# Designing a minibinder against a VapC family toxin

The binder covers a stretch of the toxin where neighbouring helices expose alanines, aliphatic side chains and a tyrosine, bordered by loops bearing glutamates. The target is a type II toxin-antitoxin system VapC family toxin from Verrucomicrobiota, possibly a single domain of it. All structures here are computer models, and the effects on binding are predicted from their interfaces rather than measured.

Target sequence: MKSVAVRAWLLDTHALLWALYADRRLSPAAKRHIDGELPVYYATVSFWEIALKRGGKGFDFEIEDDWDIVIPRALEEAGIIRLDLEARDCRRMEDLPLHHRDPFDRMLAAQALRRRFGIVSRDTCFDGYGVVRGW

Starting binder, 81 residues: NEPRIQYLEGVSELLAGKLESMSERFARYLEAVATGSVPETPSPADAGVLTEAQYRSSLVEYDETYKRYVSIRAELEALLQ

The binder lays its first helix across this surface, from Pro3 beside target Glu62 to Arg28 beside target Glu37. Its second helix adds Arg68, which pairs with target Glu77 but also lies near the like charge of target Arg73. Substitutions always refer to the binder. Each mutant is built on and compared with the baseline, the best design so far.

## The first helix and its flanking arginines

Arg4Met/Arg25Asn is predicted to bind far worse than the starting design. In the baseline, binder Arg4 grazes target Glu64 and Val70, while Arg25 rests against target Glu37. The mutant has no reliable modelled pose. Removing positive charge beside two acidic loops may be the cause, though the substitutions cannot be judged separately.

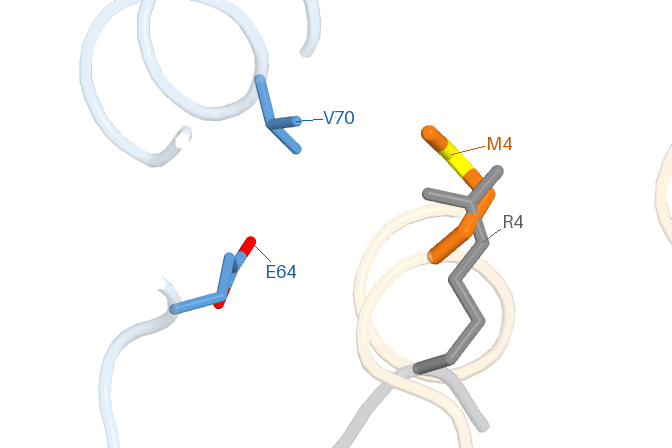
Arg4Met beside target Glu64 and Val70, with the old side chain gray, the new one orange and target residues blue, as in every close-up. Only one of the repeated predictions is pictured each time, with dashes for its possible hydrogen bonds; some don't hold up in repeat predictions, and the text doesn't count them.

Predicted affinity is lower for Val11Met/Arg25Asn. Binder Val11 only brushes target Leu20 and Ala74; methionine packs against Ala74, but Asn25 gives up the contact with target Glu37. Binder Glu13 trades its backbone hydrogen bond to target Lys31 for a salt bridge, Tyr7 loses its hydrogen bond to the target's Val70 backbone, and Leu15 leaves target Ala78. These losses seem to outweigh the added packing.

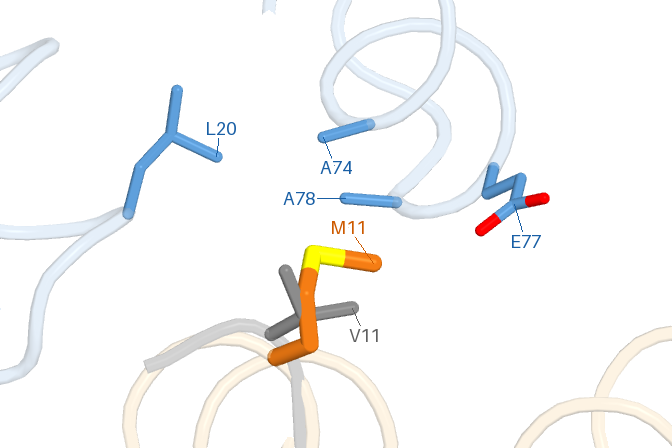
Val11Met with target Leu20, Ala74, Glu77 and Ala78.

With Gly10Ala/Val11Thr, predicted affinity is much lower. No convincing pose emerges. In the baseline, binder Gly10 lightly touches the target from Ala19 to Ala22, so even a methyl group might crowd it. Threonine at 11 would also put a hydroxyl beside the target's nonpolar Leu20 and Ala74.

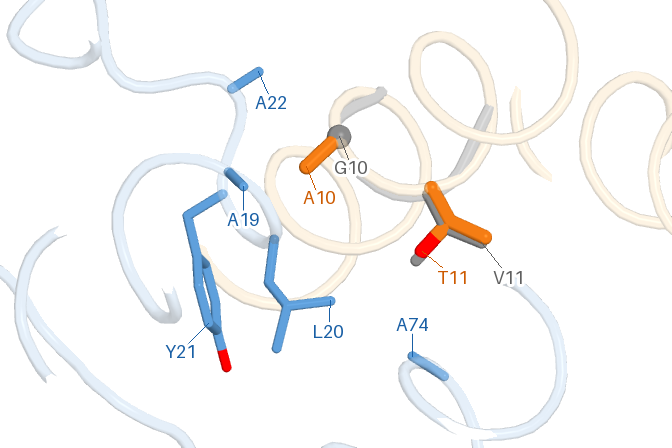
Gly10Ala/Val11Thr laid onto the earlier design's pose, with target Ala19 to Ala22 and Ala74.

Arg4Met/Leu14Phe is also predicted to bind much worse. Binder Leu14 normally sits against target Ala19, Leu20 and Ala78, whereas this mutant cannot be placed with confidence. A rigid ring may fit that site poorly, but the loss of Arg4 could equally be responsible.

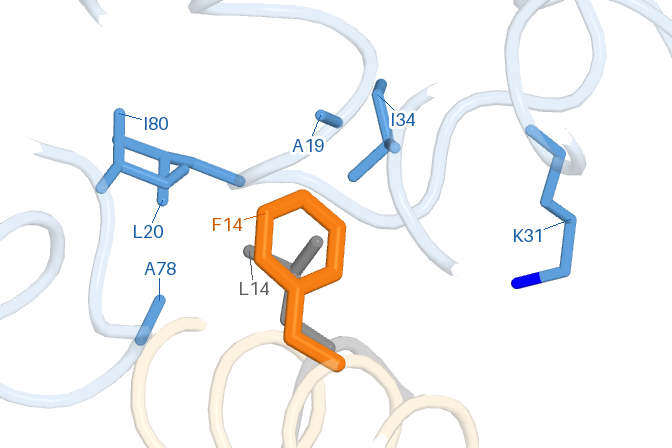
Leu14Phe among target Ala19, Leu20, Ile34, Ala78 and Ile80.

## The nonpolar patch around target Leu20 and Tyr21

Tyr7Phe/Ser71Glu is predicted to bind far better. Binder Tyr7 packs against target Tyr21, Val70 and Ala74 and hydrogen-bonds to the Val70 backbone. Phenylalanine gives up that bond, keeps the packing and also reaches target Leu20 and Ile71. Binder Val11 settles against target Ala74, while Glu13 loses its backbone bond to target Lys31.

Without a hydroxyl to satisfy, the ring may nestle better among nonpolar side chains. Binder position 71 makes no lasting target contact as serine or glutamate, although an indirect contribution cannot be excluded. Both substitutions enter the baseline.

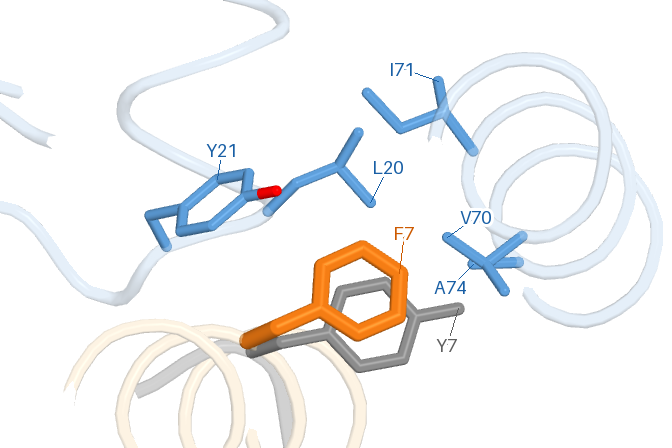
Tyr7Phe with target Leu20, Tyr21, Val70, Ile71 and Ala74.

For Gln6Leu/Leu14Met, predicted affinity is lower than for this new baseline. Leucine at 6 leans on target Tyr21 as glutamine does, and Met14 keeps the leucine's partners while adding target Ile80. The contacts do not explain the decline.

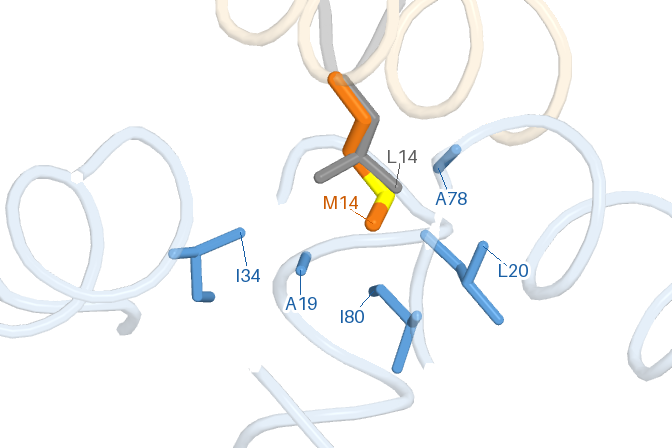
Leu14Met with target Ala19, Leu20, Ile34, Ala78 and Ile80.

Arg4Trp/Val11Pro has much lower predicted affinity. In the current baseline, binder Arg4 forms a salt bridge and a backbone hydrogen bond with target Glu64, and Val11 packs on target Ala74. The mutant finds no dependable pose. Tryptophan cannot supply the charge, and proline, lacking an amide hydrogen, probably disturbs the binding helix.

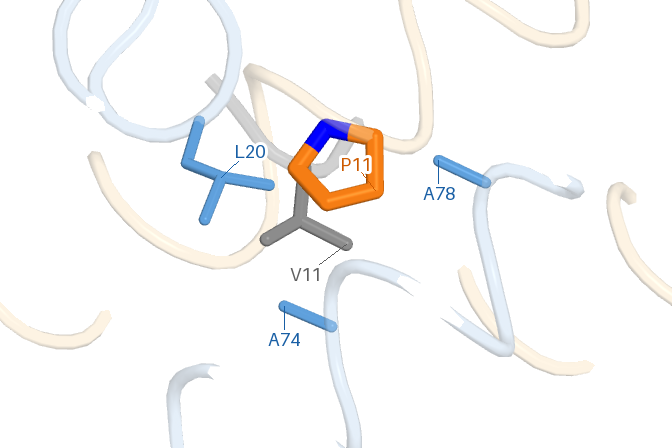
Val11Pro near target Leu20, Ala74 and Ala78.

Predicted binding is far worse for Arg4Gln/Phe7Ala too. Its placement on the target is uncertain. Glutamine is polar but cannot form the salt bridge to target Glu64, and alanine removes the ring that spans target Leu20, Tyr21, Val70, Ile71 and Ala74. Either loss could undermine this end of the helix.

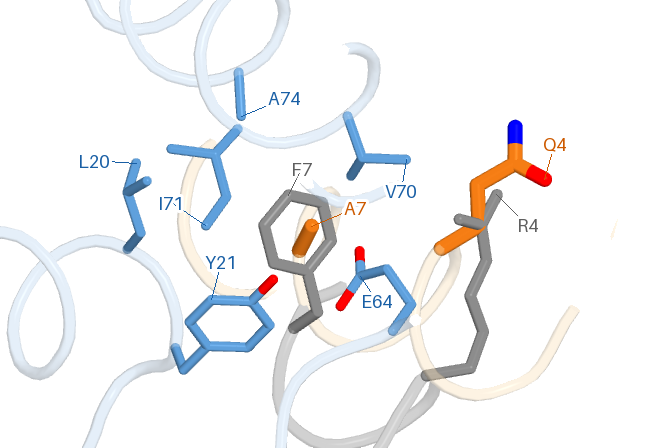
Phe7Ala/Arg4Gln with target Leu20, Tyr21, Glu64, Val70, Ile71 and Ala74.

Gly10Leu/Arg28Ala is predicted to bind much worse. Again the model offers no trustworthy pose. Leucine adds bulk where binder Gly10 skims target Ala19 to Ala22, and alanine removes Arg28's salt bridge to target Glu37. Together with Gly10Ala, this suggests little room at position 10, although neither replacement is tested alone.

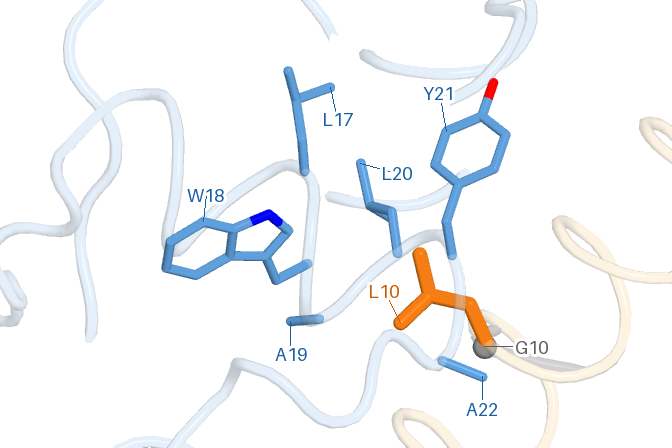
Gly10Leu laid onto the earlier design's pose, with target Leu17 to Ala22.

## The middle of the helix, over target Ala78

Predicted affinity falls sharply with Glu13Ser/Leu14Ala. The binder adopts a different pose. Its position 13, previously grazing target Ala22 and Lys31, now hydrogen-bonds to target Glu77. Ala14 meets target Leu20 and Tyr21, whereas leucine spans Ala19, Leu20 and Ala78. A methyl group may be too small to hold the original alignment.

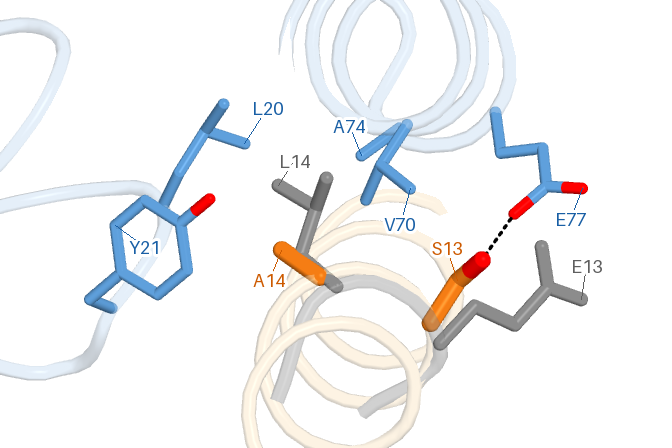
Leu14Ala/Glu13Ser with the old binder laid onto the new pose, showing target Leu20, Tyr21, Val70, Ala74 and Glu77.

Gly17Tyr/Lys18Leu is predicted to bind far worse. In the baseline, binder Gly17 just reaches target Asp35, and Lys18 lies on target Ala78 while hydrogen-bonding to the Glu77 backbone. In the mutant, Tyr17 bonds to target Asp66 and packs on Val70, and Leu18 meets target Tyr21 and Glu64. These contacts belong to another pose, perhaps adopted because the original cannot accommodate tyrosine or depends on the lysine.

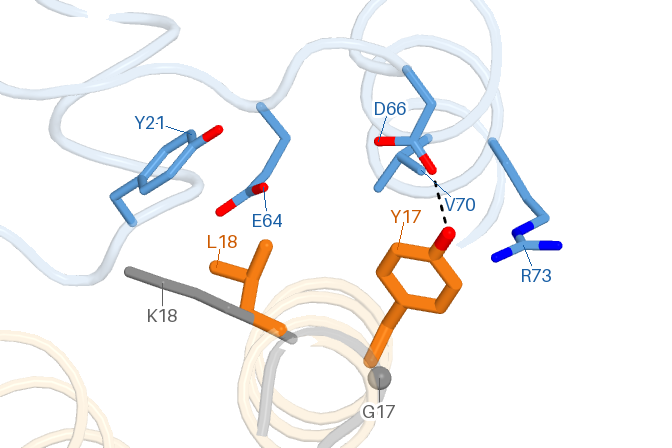
Lys18Leu/Gly17Tyr with the old binder laid onto the new pose, showing target Tyr21, Glu64, Asp66, Val70 and Arg73.

Lys18Ile/Ser21Thr gives much lower predicted affinity. Isoleucine still covers target Ala78 but cannot make lysine's hydrogen bond. Where binder Ser21 skims target Asp35 to Glu37, threonine packs against Asp35 and Gly36 and bonds to the Asp35 backbone. Binder Gln6 gains a bond to the target's Tyr21 backbone, yet Leu14 loses target Ala19 and Leu20, and Leu15 loses target Glu77. The new polar contacts appear a poor exchange for that central packing.

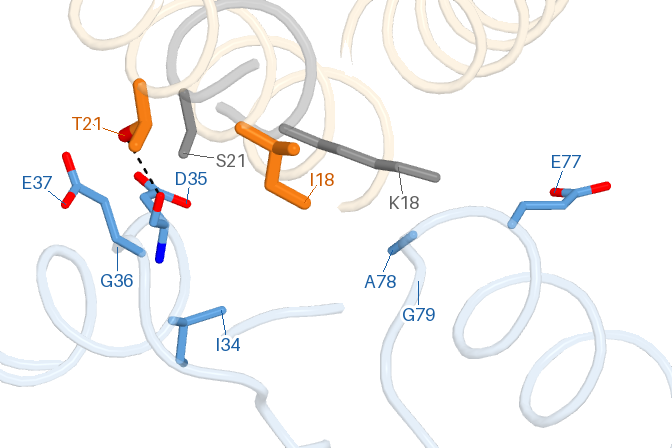
Lys18Ile/Ser21Thr with target Ile34 to Glu37 and Glu77 to Gly79.

With Gln6Trp/Leu14Glu, the binder is predicted to bind far worse. No pose is well supported. Tryptophan brings a large ring to where binder Gln6 rests on target Tyr21, and glutamate puts a charge against target Ala19, Leu20 and Ala78. Burying an unpaired carboxylate is usually costly, making it a plausible cause.

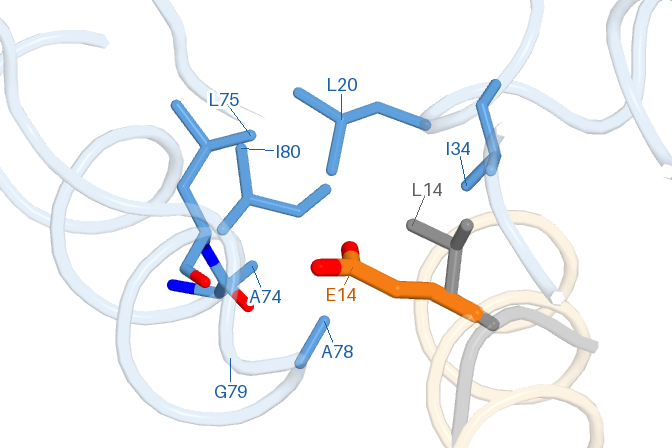
Leu14Glu laid onto the earlier design's pose, with target Leu20, Ile34, Ala74, Leu75, Ala78 and Ile80.

## The acidic edges and the helix ends

Ser21Arg/Glu24Arg is predicted to bind better. Binder Ser21 makes only glancing contact, and Glu24 has no consistent partner. Now Arg21 hydrogen-bonds to the backbone of target Ile34, while Arg24 bonds to the backbone of target Asp35 and forms a salt bridge with Glu37. Binder Leu14 also reaches target Ile80. Long, positive side chains seem to suit this edge's backbone carbonyls and acidic residues. The pair is carried forward, with the share of each unresolved.

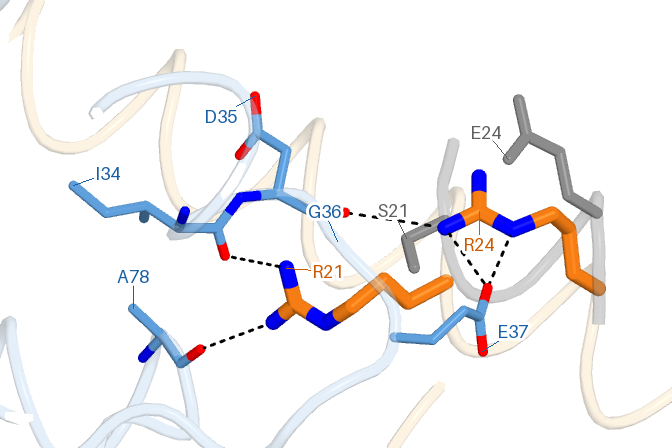
Ser21Arg/Glu24Arg with target Ile34 to Glu37 and Ala78.

Against the updated baseline, Phe7Val/Arg21Leu has lower predicted affinity. Valine retains target Tyr21 and Val70 but no longer reaches Leu20 or Ile71. Leu21 lies against target Gly36 and Glu37, without arginine's bond to Ile34. Binder Pro3 gains target Ile63, and Arg25 gains a salt bridge and hydrogen bond with target Glu37. However, binder Leu14 loses target Ile80, and Leu15 loses target Glu77 and Ala78. Gains at the edges apparently fail to offset a looser centre.

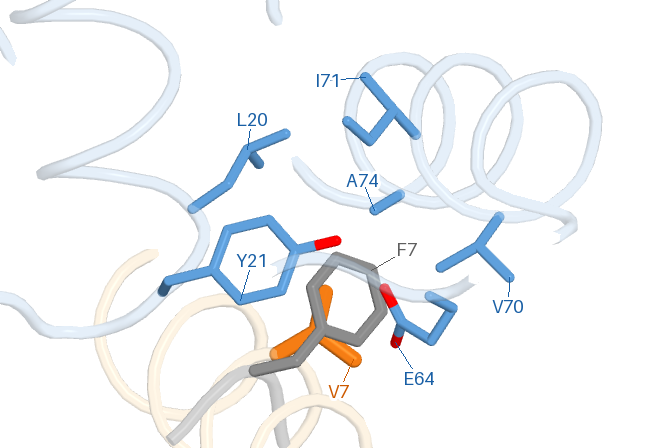
Phe7Val with target Leu20, Tyr21, Glu64, Val70, Ile71 and Ala74.

Pro3Thr/Glu9Thr leaves predicted affinity essentially unchanged. Thr3 keeps proline's packing on target Glu62, hydrogen-bonds to it and also touches Ile63. Thr9 packs on target Ala22, which glutamate only brushes, while binder Phe7 loses target Ile71. These shifts may cancel out, and the baseline stands.

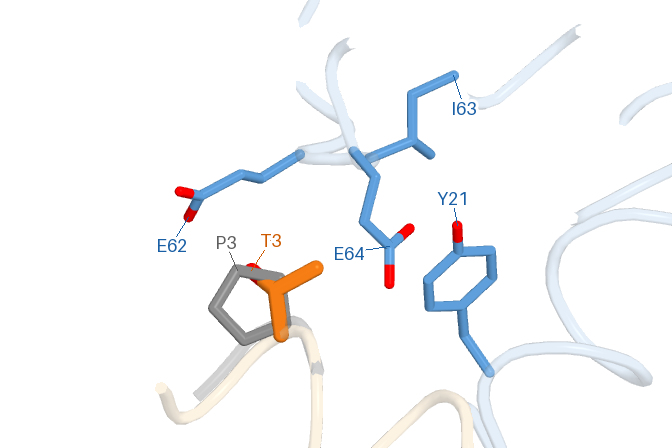
Pro3Thr with target Tyr21, Glu62, Ile63 and Glu64.

Val11Lys/Arg21Asn is predicted to bind worse. Lys11 keeps valine's contact with target Ala74 and adds a salt bridge to Glu77. The shorter Asn21 bonds to the target backbone at Gly36 instead of Ile34 and packs on Glu37. Binder Glu13 regains its backbone bond to target Lys31, but Arg24 loses its salt bridge to target Glu37. Disturbing the paired arginines may cost more than the lysine offers.

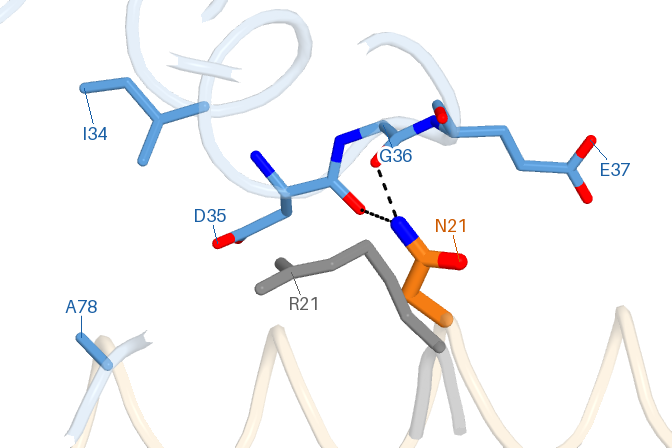
Arg21Asn with target Ile34 to Glu37 and Ala78.

Predicted affinity is about the same for Val33Ala/Ile72Val. Neither binder position holds a contact with the target before or after, which may explain the tolerance. Binder Val11 and Leu15 lose their packing on target Ala74 and Ala78, respectively, without evident penalty. Neither substitution is kept.

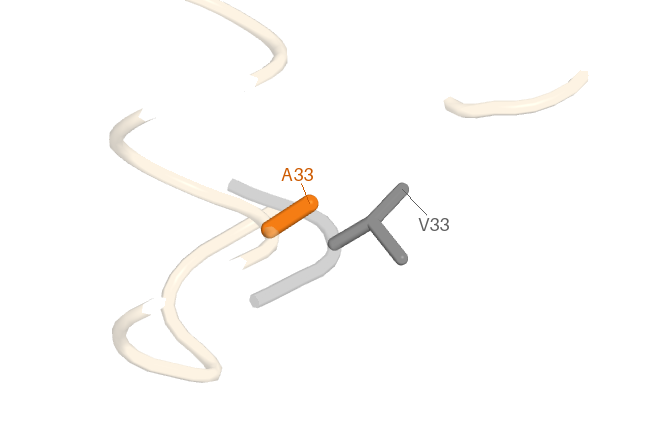
Val33Ala, with no target residue close enough to be drawn.

## The complete interface

The best design carries Tyr7Phe/Ser21Arg/Glu24Arg/Ser71Glu. It is predicted to bind far better than the starting design, and its interface is modelled with confidence.

Final binder: NEPRIQFLEGVSELLAGKLERMSRRFARYLEAVATGSVPETPSPADAGVLTEAQYRSSLVEYDETYKRYVEIRAELEALLQ

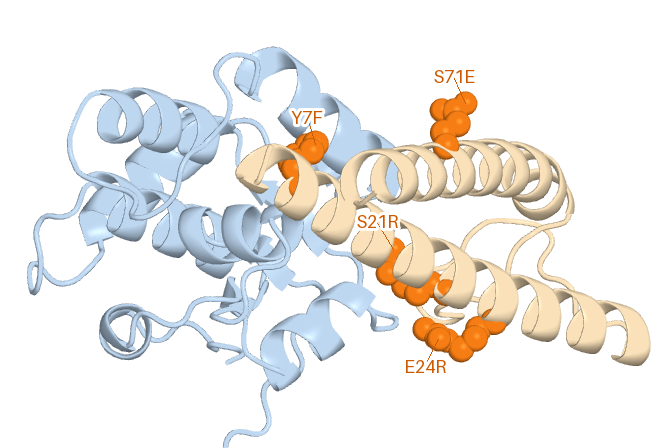
The whole final complex, with the target pale blue, the binder pale orange and side chains that differ from the start shown as orange spheres.

## What the target wants

Because the substitutions come in pairs, preferences at single positions are inferences. The predictions favor a helix with a nonpolar centre. Binder Phe7 covers target Leu20, Tyr21, Val70 and Ile71, and Leu14 covers target Ala19, Leu20, Ala78 and Ile80, supported by binder Val11 and Leu15. Mutants with smaller residues at 7, or with phenylalanine, methionine, alanine or glutamate at 14, all have lower predicted affinity.

Around that centre, the predictions favor long, positive binder side chains: Lys18 reaching the target's Glu77 backbone, Arg21 and Arg24 reaching its Ile34 and Asp35 backbone, and Arg24 and Arg28 pairing with its Glu37. Binder Arg68 retains its salt bridge to target Glu77. Binder Arg4 also looks worth keeping, since every mutant replacing it fares poorly, although it is not among the final model's steady contacts.

Binder positions 3, 9, 33 and 72 appear tolerant of the changes tried. The predictions argue against adding bulk at Gly10 or Gly17, putting proline within the binding helix, burying a charge at 14, or gaining peripheral contacts at the expense of the central packing.